User: The target is 50S ribosomal protein L11 methyltransferase from Staphylococcus aureus, possibly one domain of it.

Target sequence: MCVKAIETYVLPEHSLMDVGTGSGILSIASHLSGVKRIKALDIDEMAVSVAKENFRRNHWETLIEAVPGNLLKDETEKFDIVIANILAHIIYEMIEDAYNTLNEGGYFITSGIIKEKYEGIQSHMERVGFKI

Starting minibinder: ERYVIEVGPFDARAALEATLFVLRLLAERREREGASEEDARALERIRERAIEAYERGEPTFILAIPLPDVDLRNGIDFSRYSN

Computed backbone of the complex, before any changes:
């Protein structure tokens, strides 16, 4: 579960990218866990607006960056953590971009992978360079 | 080396777990900041609503249940704290 992975693998000194942030809930969880650099992306501009408002209400708007973005296609900043709590077929499409967005030693935390398709996804991740 | 950490599927249980995790951390932070008993009760009511939405099989409501001082327009606003 994504929040358990945040508890286990994410450190305050890490930078974190939240792909498909929605309401911003995983960005909020990361902030409350002490992470200082958080960028939240969603392709849906309405979701970005909701996330921004949630951050503003708690005075986190200068601490958590929320912007529209099509996955990681135009991302030039590197992060220690890329978290994507989204549909499995979208995870599959972003594997290479996630790898290239991570710093050395970084973690791609993913959800929604269907077990019967696991070997195809694992093979692709390993071919790209991930260690599982 | 770069690593993958695979978690469970995107579903209603995962949404509930994320909500409860955030509520716990927020409650802990506000208690350290001197939160009133009223603040504590508000967080408990939000927790109860999240659990009820999960029990009703309503994952959209789980993601939509507002945190205190958070308004989730995309997820149906039930918070009195919304703007």
């Amino acid at each position: 579960m994504c929040v358990k992975a945040i508890e286990t693998y994410v450190l305050p000194e890490h930078s974190l990218m939240d792909v498909g942030t929605g309401s911003g809930i995983l960005s909020i969880a990361s902030h409350l866990s002490g992470v200082k650099r958080i960028k939240a992306l969603d392709i849906d501009e309405m979701a970005v607006s909701v996330a921004k408002e949630n951050f503003r209400r708690n005075h986190w708007e200068t601490l958590i960056e929320a912007v529209p973005g099509n996955l990681l296609k135009d991302e030039t900043e590197k992060f220690d953590i890329v978290i994507a709590n989204i549909l499995a077929h979208i995870i599959y499409e972003m594997i290479e971009d996630a790898y290239n967005t991570l710093n050395e030693g970084g973690y791609f935390i993913t959800s929604g992978i269907i077990k019967e398709k696991y070997e195809g996804i694992q093979s692709h991740m390993e071919r790209v360079g991930f260690k599982i | 080396e770069r690593y993958v950490i695979e978690v469970g599927p995107f579903d209603a249980r995962a949404a509930l777990e994320a909500t409860l995790f955030v509520l716990r951390l927020l409650a802990e932070r506000r208690e350290r900041e001197g939160a009133s008993e009223e603040d504590a009760r508000a967080l408990e009511r939000i927790r109860e609503r999240a659990i009820e939405a999960y029990e009703r099989g309503e994952p959209t409501f789980i993601l939509a249940i507002p945190l205190p001082d958070v308004d989730l327009r995309n997820g149906i606003d039930f918070s009195r704290y919304s703007n």

Expert: Every structure and binding outcome here is predicted by computation, and none is measured.

User: Rank E1Y with L63N against the starting design: which binds the target more strongly?

Expert: The starting design, by a wide predicted margin. The binder's N-terminal Glu1 forms a salt bridge with target Lys131, which tyrosine cannot make, while its Leu63, in the second strand, only grazes target Ser23. The variant has no reliable pose, so the cause is unclear.

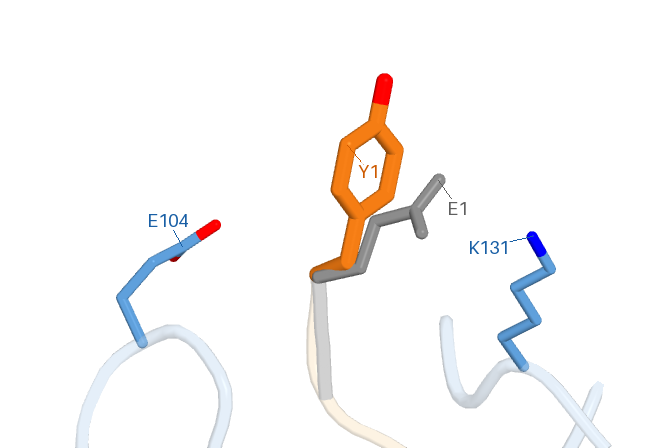
E1Y near target Glu104 and Lys131, with the old side chain gray, the new one orange and target residues blue. Throughout, dashed lines are the polar contacts of just the one model drawn; the description keeps to bonds found in a majority of the models.

User: R2H with F21L: keep or toss, binding-wise?

Expert: Toss; predicted binding worsens sharply. The binder's Arg2 lies against target Tyr99, Leu102 and Phe130, and its Phe21, in the first helix, covers target Val3, Glu7 and Ala29. The shorter replacements may fall short of these surfaces, but the variant cannot be placed with confidence.

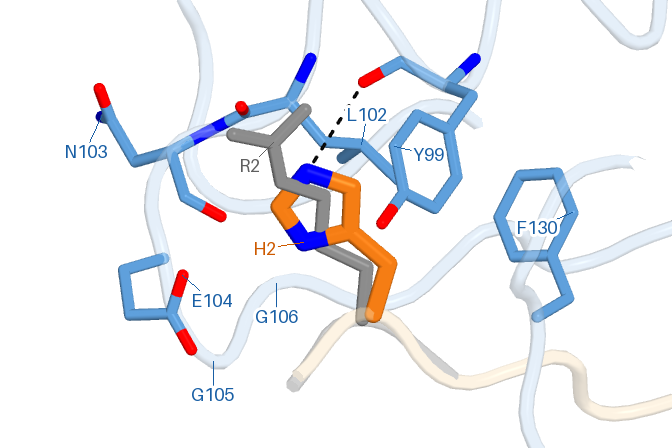
R2H beside target Tyr99, Leu102 and Phe130.

User: What do V4A and A18L do to the binder's affinity for the target?

Expert: They raise predicted affinity, making this the running best. In the binder's first strand, Ala4 gives up target Phe108 but keeps Met125, Phe130 and the backbone pairing with Lys131. In the helix, Leu18 reaches target Val3 and Leu26 as well as Ile25, which alanine already touched. Filling that hydrophobic patch plausibly helps, though neither substitution is tested alone.

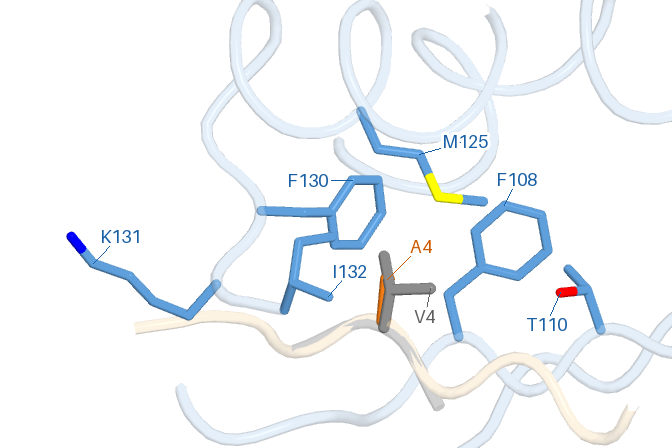
V4A among target Phe108, Met125, Phe130 and Lys131.

User: So if I introduce T19A and Y81E, does binding go down?

Expert: No, predicted binding holds steady, and the running best stays. Binder positions 19, in the helix, and 81, in a loop, have no lasting target contact before or after, which probably explains the tolerance.

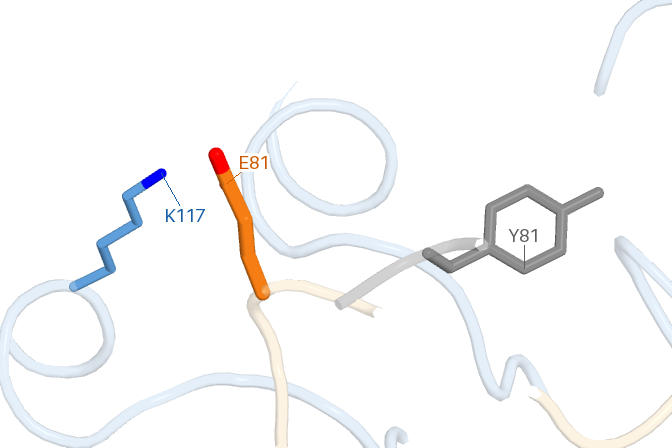
Y81E near target Lys117, with the old binder laid onto the new pose.

User: How's binding affected by Y3L with L25M?

Expert: Negatively, in the prediction. Leu3 preserves the binder strand's backbone hydrogen bonds and its contact with target Tyr107, but loses tyrosine's contacts with Gly105 and Lys131. Binder Met25 meets target Leu32 just as leucine did, so the missing ring is the likelier cause.

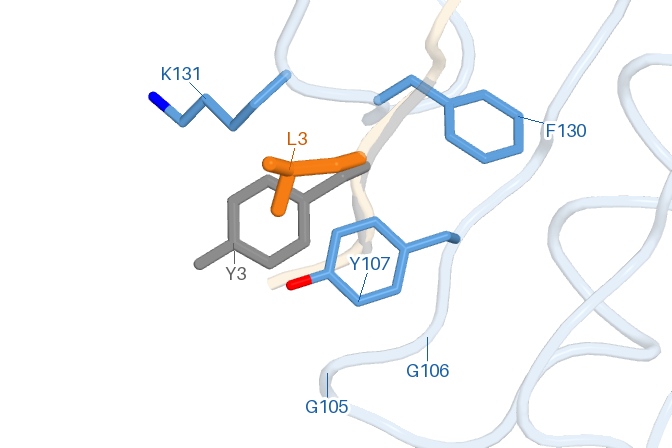
Y3L beside target Gly105, Tyr107 and Lys131.

User: Rank L18F with L25I against the running best: which binds more strongly?

Expert: The running best is predicted to be far stronger. Its helix sets Leu18 against target Val3, Ile25 and Leu26, and Leu25 against target Leu32. A rigid ring or a β-branched side chain could disturb that fit despite staying hydrophobic, but the variant's pose is too uncertain to tell.

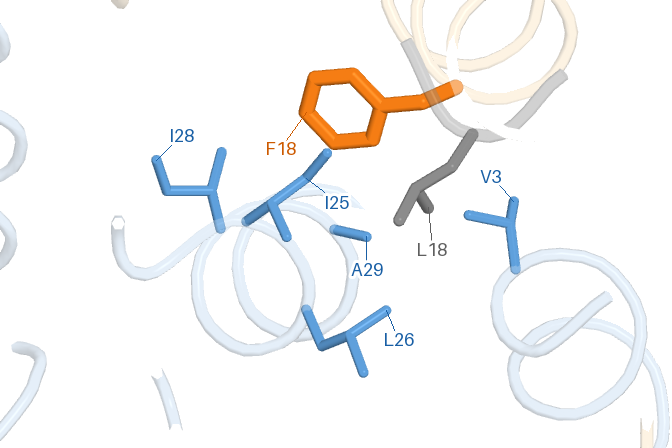
L18F near target Val3, Ile25 and Leu26.

User: V7T with L18H: keep or toss?

Expert: Toss; modelled binding falls steeply. Thr7, in the loop after the binder's first strand, still touches target Met1 and Cys2 and adds hydrogen bonds to Thr110 and Ser111. Binder His18 loses target Ile25. Both substitutions put polar groups on largely hydrophobic surfaces, perhaps costing more than the new bonds repay.

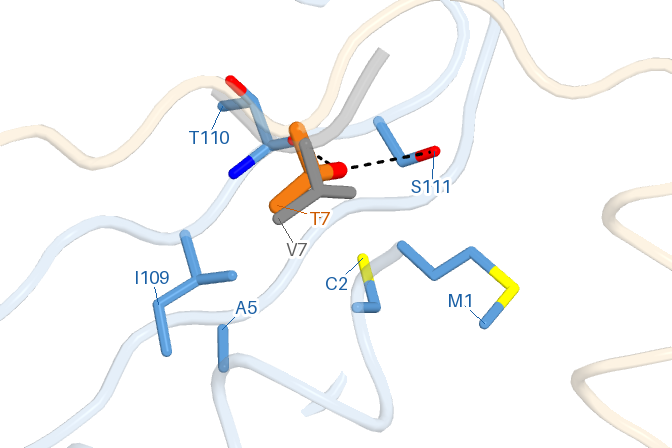
V7T among target Met1, Cys2, Thr110 and Ser111.

User: What do E17R and L25E do to affinity?

Expert: They lower predicted affinity greatly. The binder's helical Glu17 rests on target Met1, and its Leu25 on target Leu32. Reversing one charge and placing another against a leucine could each hurt, but no dependable pose emerges to show how.

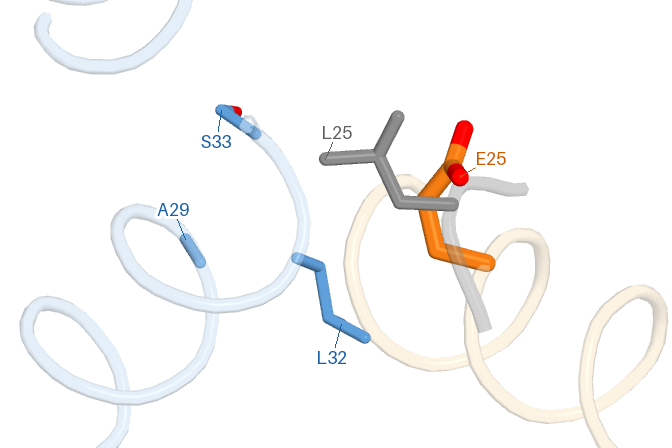
L25E near target Ala29, Leu32 and Ser33.

User: So if I introduce R2W and G75Q, does binding go down?

Expert: Yes, it is predicted to drop a long way. Binder Trp2 adds contacts with target Asn103 and Glu104, trading arginine's hydrogen bond to the Tyr99 backbone for bonds to Leu102 and Asn103. Gln75, in the binder's third strand, only brushes target Ser23, as glycine did. These contacts don't explain so large a loss.

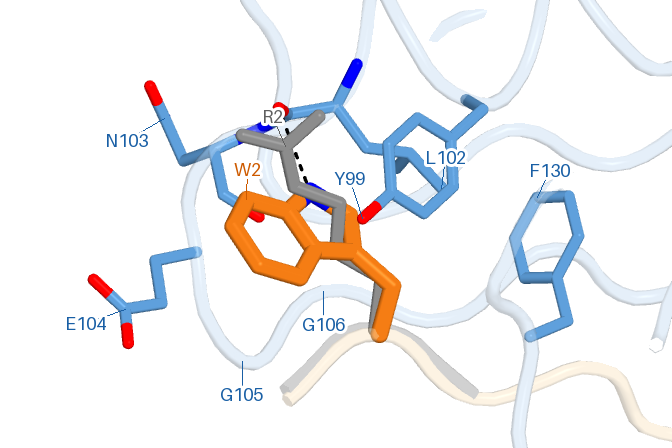
R2W beside target Tyr99, Leu102, Asn103, Glu104 and Phe130.

User: How's binding affected by E1H with N74V?

Expert: Positively, by prediction, and both are carried into the running best. Binder His1 matches glutamate's contacts with target Glu104, Gly105 and Lys131; the starting salt bridge was already absent. In the third strand, position 74 moves from target Val50 to Ile25, a natural partner for valine. Binder Asp71 also gains backbone hydrogen bonds to target Arg57 and Asn58. A better-seated strand may account for the gain.

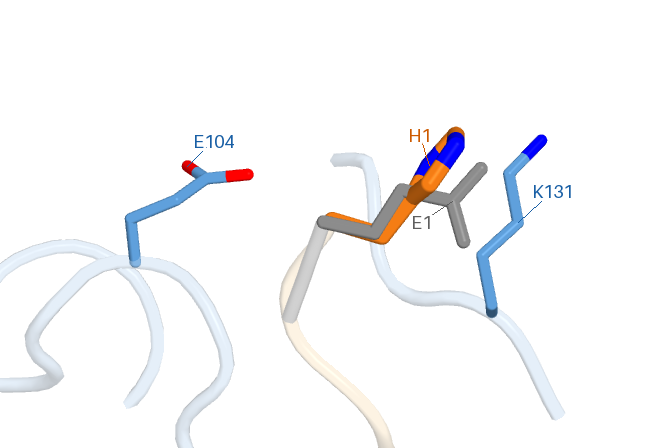
E1H beside target Glu104 and Lys131.

User: Rank G8L with L72W against the running best: which is stronger?

Expert: The running best, and the computed gap is large. Binder Gly8 pairs its backbone with target Gly112; leucine loses that bond and merely skims the area. In the third strand, Trp72 retains leucine's contacts with target Ile28, Asn54 and Trp60 and adds Asn58. I suspect the loop around position 8 lacks room, since nearby binder Glu6 loses hydrogen bonds too.

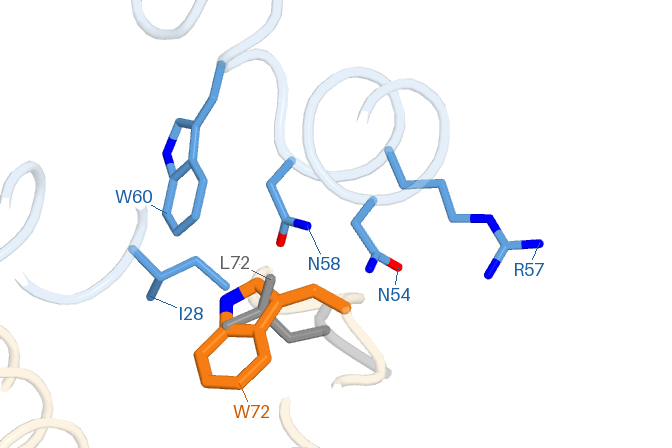
L72W among target Ile28, Asn54, Asn58 and Trp60.

User: A4V with R24Y: keep or toss?

Expert: Toss; predicted binding worsens. Restoring binder Val4 recovers the contact with target Phe108, but Tyr24 in the helix forfeits arginine's salt bridge with target Glu7 and finds no steady replacement. The lost charge pair is a plausible cause, though valine may contribute.

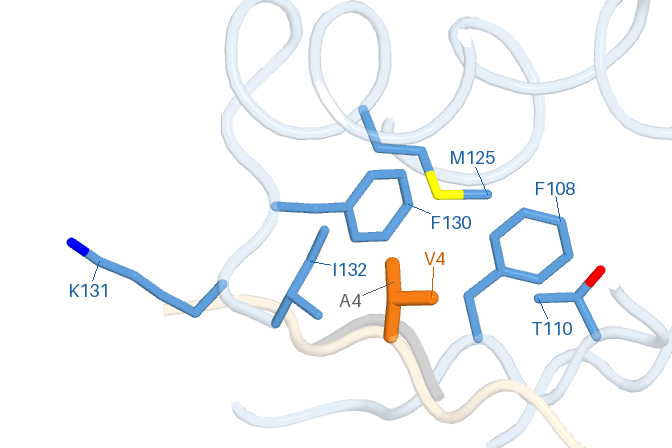
A4V among target Phe108, Met125 and Phe130.

User: What do E6F and D71E do to affinity?

Expert: They lower it heavily in the model. Phe6, in the binder's first strand, exchanges hydrogen bonds to target Thr110 and Ile113 for wider contact reaching Ile121, Gln122 and Met125. Binder Glu71 loses aspartate's salt bridge with target Arg57 and its backbone bonds to Arg57 and Asn58. The charge is unchanged, so the extra length may be a poor fit.

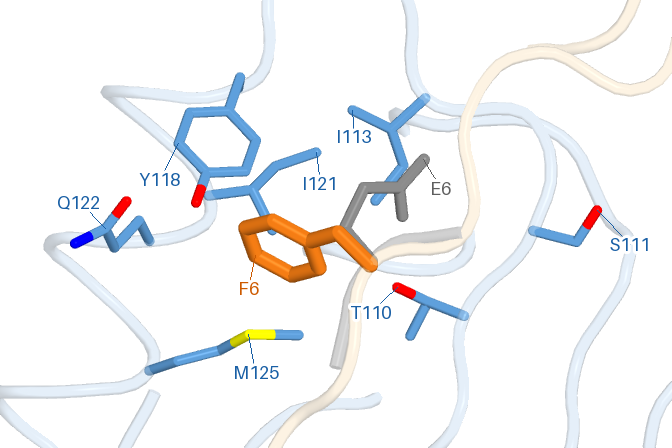
E6F near target Thr110, Ile113, Tyr118, Ile121 and Met125.

User: So if I introduce E6F with V7A, does binding go down?

Expert: No, it is expected to hold steady, leaving the running best in place. Binder Phe6 again spreads over target Ile113, Tyr118, Ile121 and Met125, perhaps offsetting its lost hydrogen bonds. Binder Ala7 loses target Cys2 but keeps its backbone pairing. This points to D71E as the previous trial's main problem.

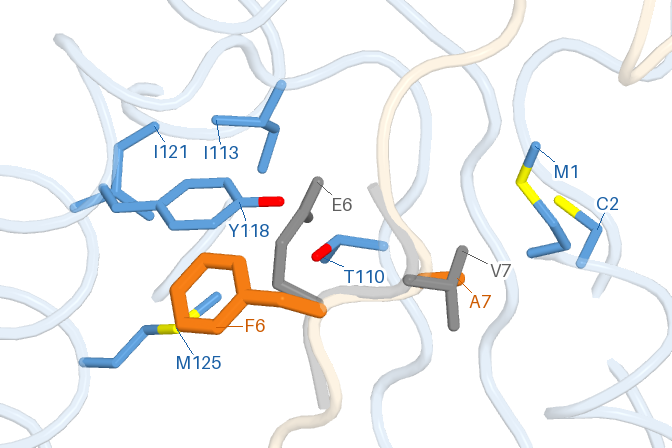
E6F and V7A near target Met1, Cys2, Ile113, Tyr118 and Met125.

User: How's binding affected by P9S with V22M?

Expert: Negatively, as modelled. Binder loop position 9 hardly meets the target with either residue. In the helix, Met22 keeps target Ile25 but trades Ala29 for Ile28, and binder Glu6 loses its hydrogen bonds to target Thr110 and Ile113. A looser loop or a shifted helix could be responsible.

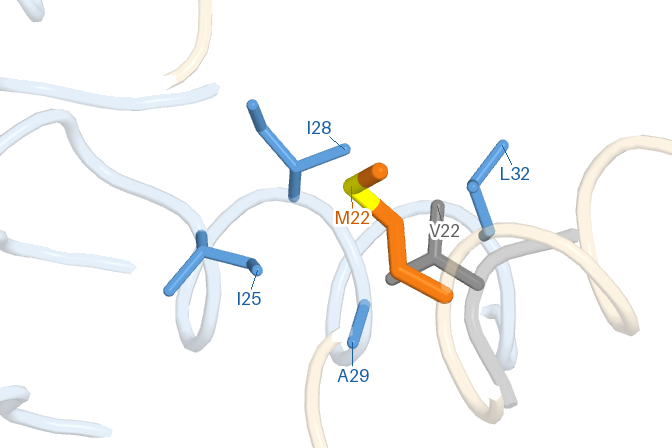
V22M beside target Ile25, Ile28 and Ala29.

User: Rank V7A with F10H against the running best: which is stronger?

Expert: The running best appears far stronger in the prediction. Binder Ala7 leaves target Met1 and Thr110 for Tyr118, and binder His1 loses its usual partners, suggesting the first strand is displaced. His10, in the binder's loop, leaves target Cys2 and hydrogen-bonds to Asn85 and Ile86. V7A was tolerated alongside E6F, so suspicion falls on histidine or this combination.

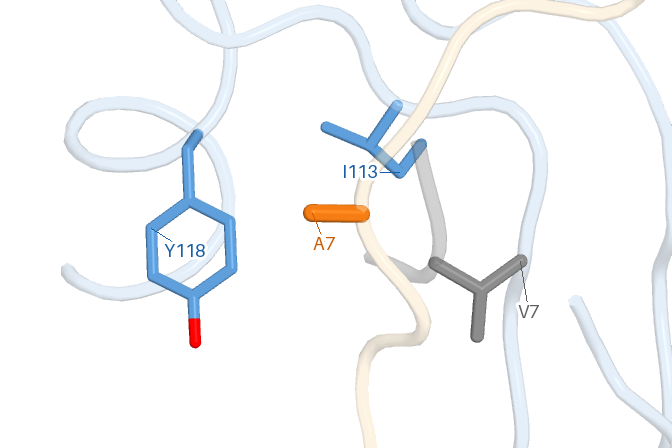
V7A near target Ile113 and Tyr118, with the old binder laid onto the new pose.

User: L25Y with N83L: keep or toss?

Expert: Toss; computed binding is much worse. Binder Tyr25 keeps target Leu32 and reaches Ser33 but loses Ala29, while binder Phe21 loses target Ile6. The binder's C-terminal position 83 goes from grazing target Leu87 to no stable contact. The bulky ring may unseat the helix.

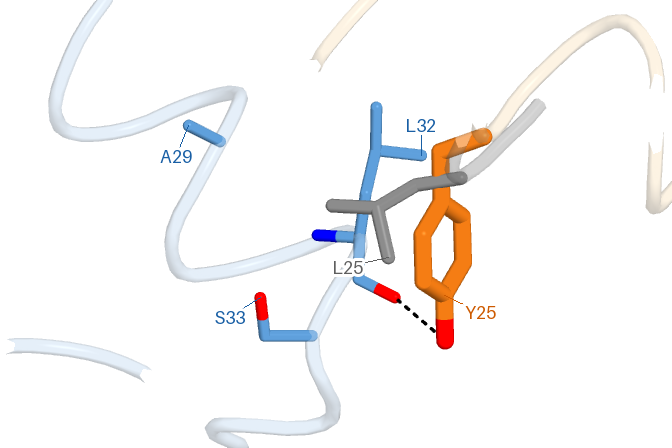
L25Y beside target Ala29, Leu32 and Ser33.

User: What do E6K and L26A do to affinity?

Expert: They cut predicted affinity severely. Binder Lys6 replaces the hydrogen bonds to target Thr110 and Ile113 with one to Gln122, and the helix's Ala26 scarcely reaches target Leu32, which leucine covered. Phenylalanine lost those same bonds without evident harm, so the new positive charge or the lost hydrophobic cover seems more likely to matter.

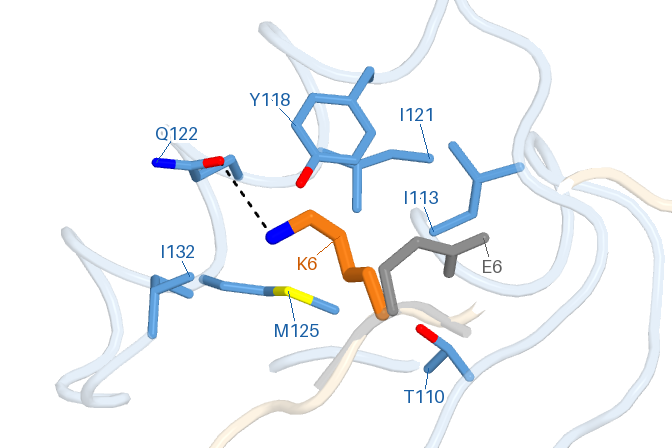
E6K near target Thr110, Ile113, Tyr118 and Gln122.

User: So if I introduce F10Y and G75P, does binding go down?

Expert: No, predicted binding goes up, and both join the running best. Binder Tyr10 leaves target Cys2 and lies along Asn85, Ile86 and Leu87. Binder Pro75 nestles against target Ser23 and Val50, with a backbone hydrogen bond to Ser23, which glycine only brushed. His10 reached the same target stretch in a much poorer variant, so proline's fit and rigidity may matter, though the credit cannot be divided.

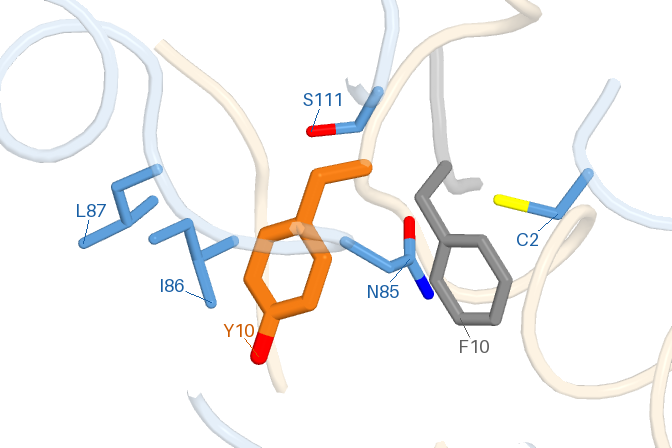
F10Y beside target Cys2, Asn85, Ile86 and Leu87.

User: Which design is best overall, and what does this target want from a binder?

Expert: That last variant, carrying E1H, V4A, F10Y, A18L, N74V and G75P. It is predicted to bind far better than the start, with a confidently modelled interface.

Final sequence: HRYAIEVGPYDARAALELTLFVLRLLAERREREGASEEDARALERIRERAIEAYERGEPTFILAIPLPDVDLRVPIDFSRYSN

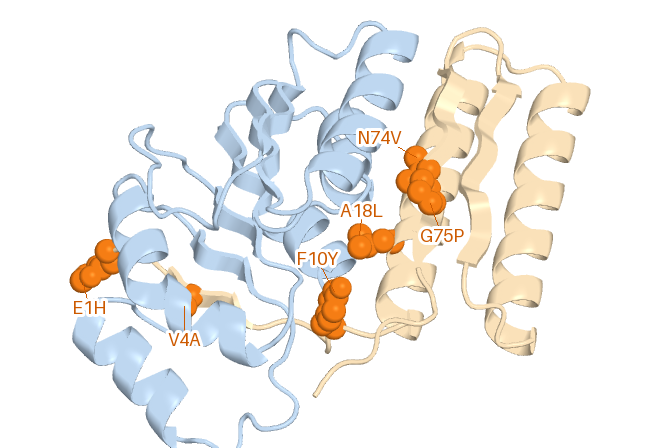
The final complex, with the target pale blue, the binder pale orange and side chains that differ from the start as orange spheres.

The predictions favor a binder whose first eight residues pair backbones with target Gly105 to Gly112 and Lys131. They favor histidine at 1, arginine at 2, tyrosine at 3, alanine at 4 and glycine at 8, followed by tyrosine at 10. Position 6 accepts glutamate, or phenylalanine when paired with Ala7.

On the binder's helix, they favor hydrophobic side chains of matching size: Leu18, Phe21, Val22, Leu25 and Leu26 over target Val3, Ile25, Leu26, Ala29 and Leu32, with binder Arg24 facing target Glu7. On the third strand, they favor Asp71 opposite target Arg57, followed by the compact, nonpolar Leu72, Val74 and Pro75.

Because substitutions come in pairs, individual preferences remain inferences. The predictions argue against rings or polar groups at binder positions 18 and 25, bulk at 8, a longer acid at 71, and adding contacts at the expense of backbone pairing or the salt bridges to target Glu7 and Arg57.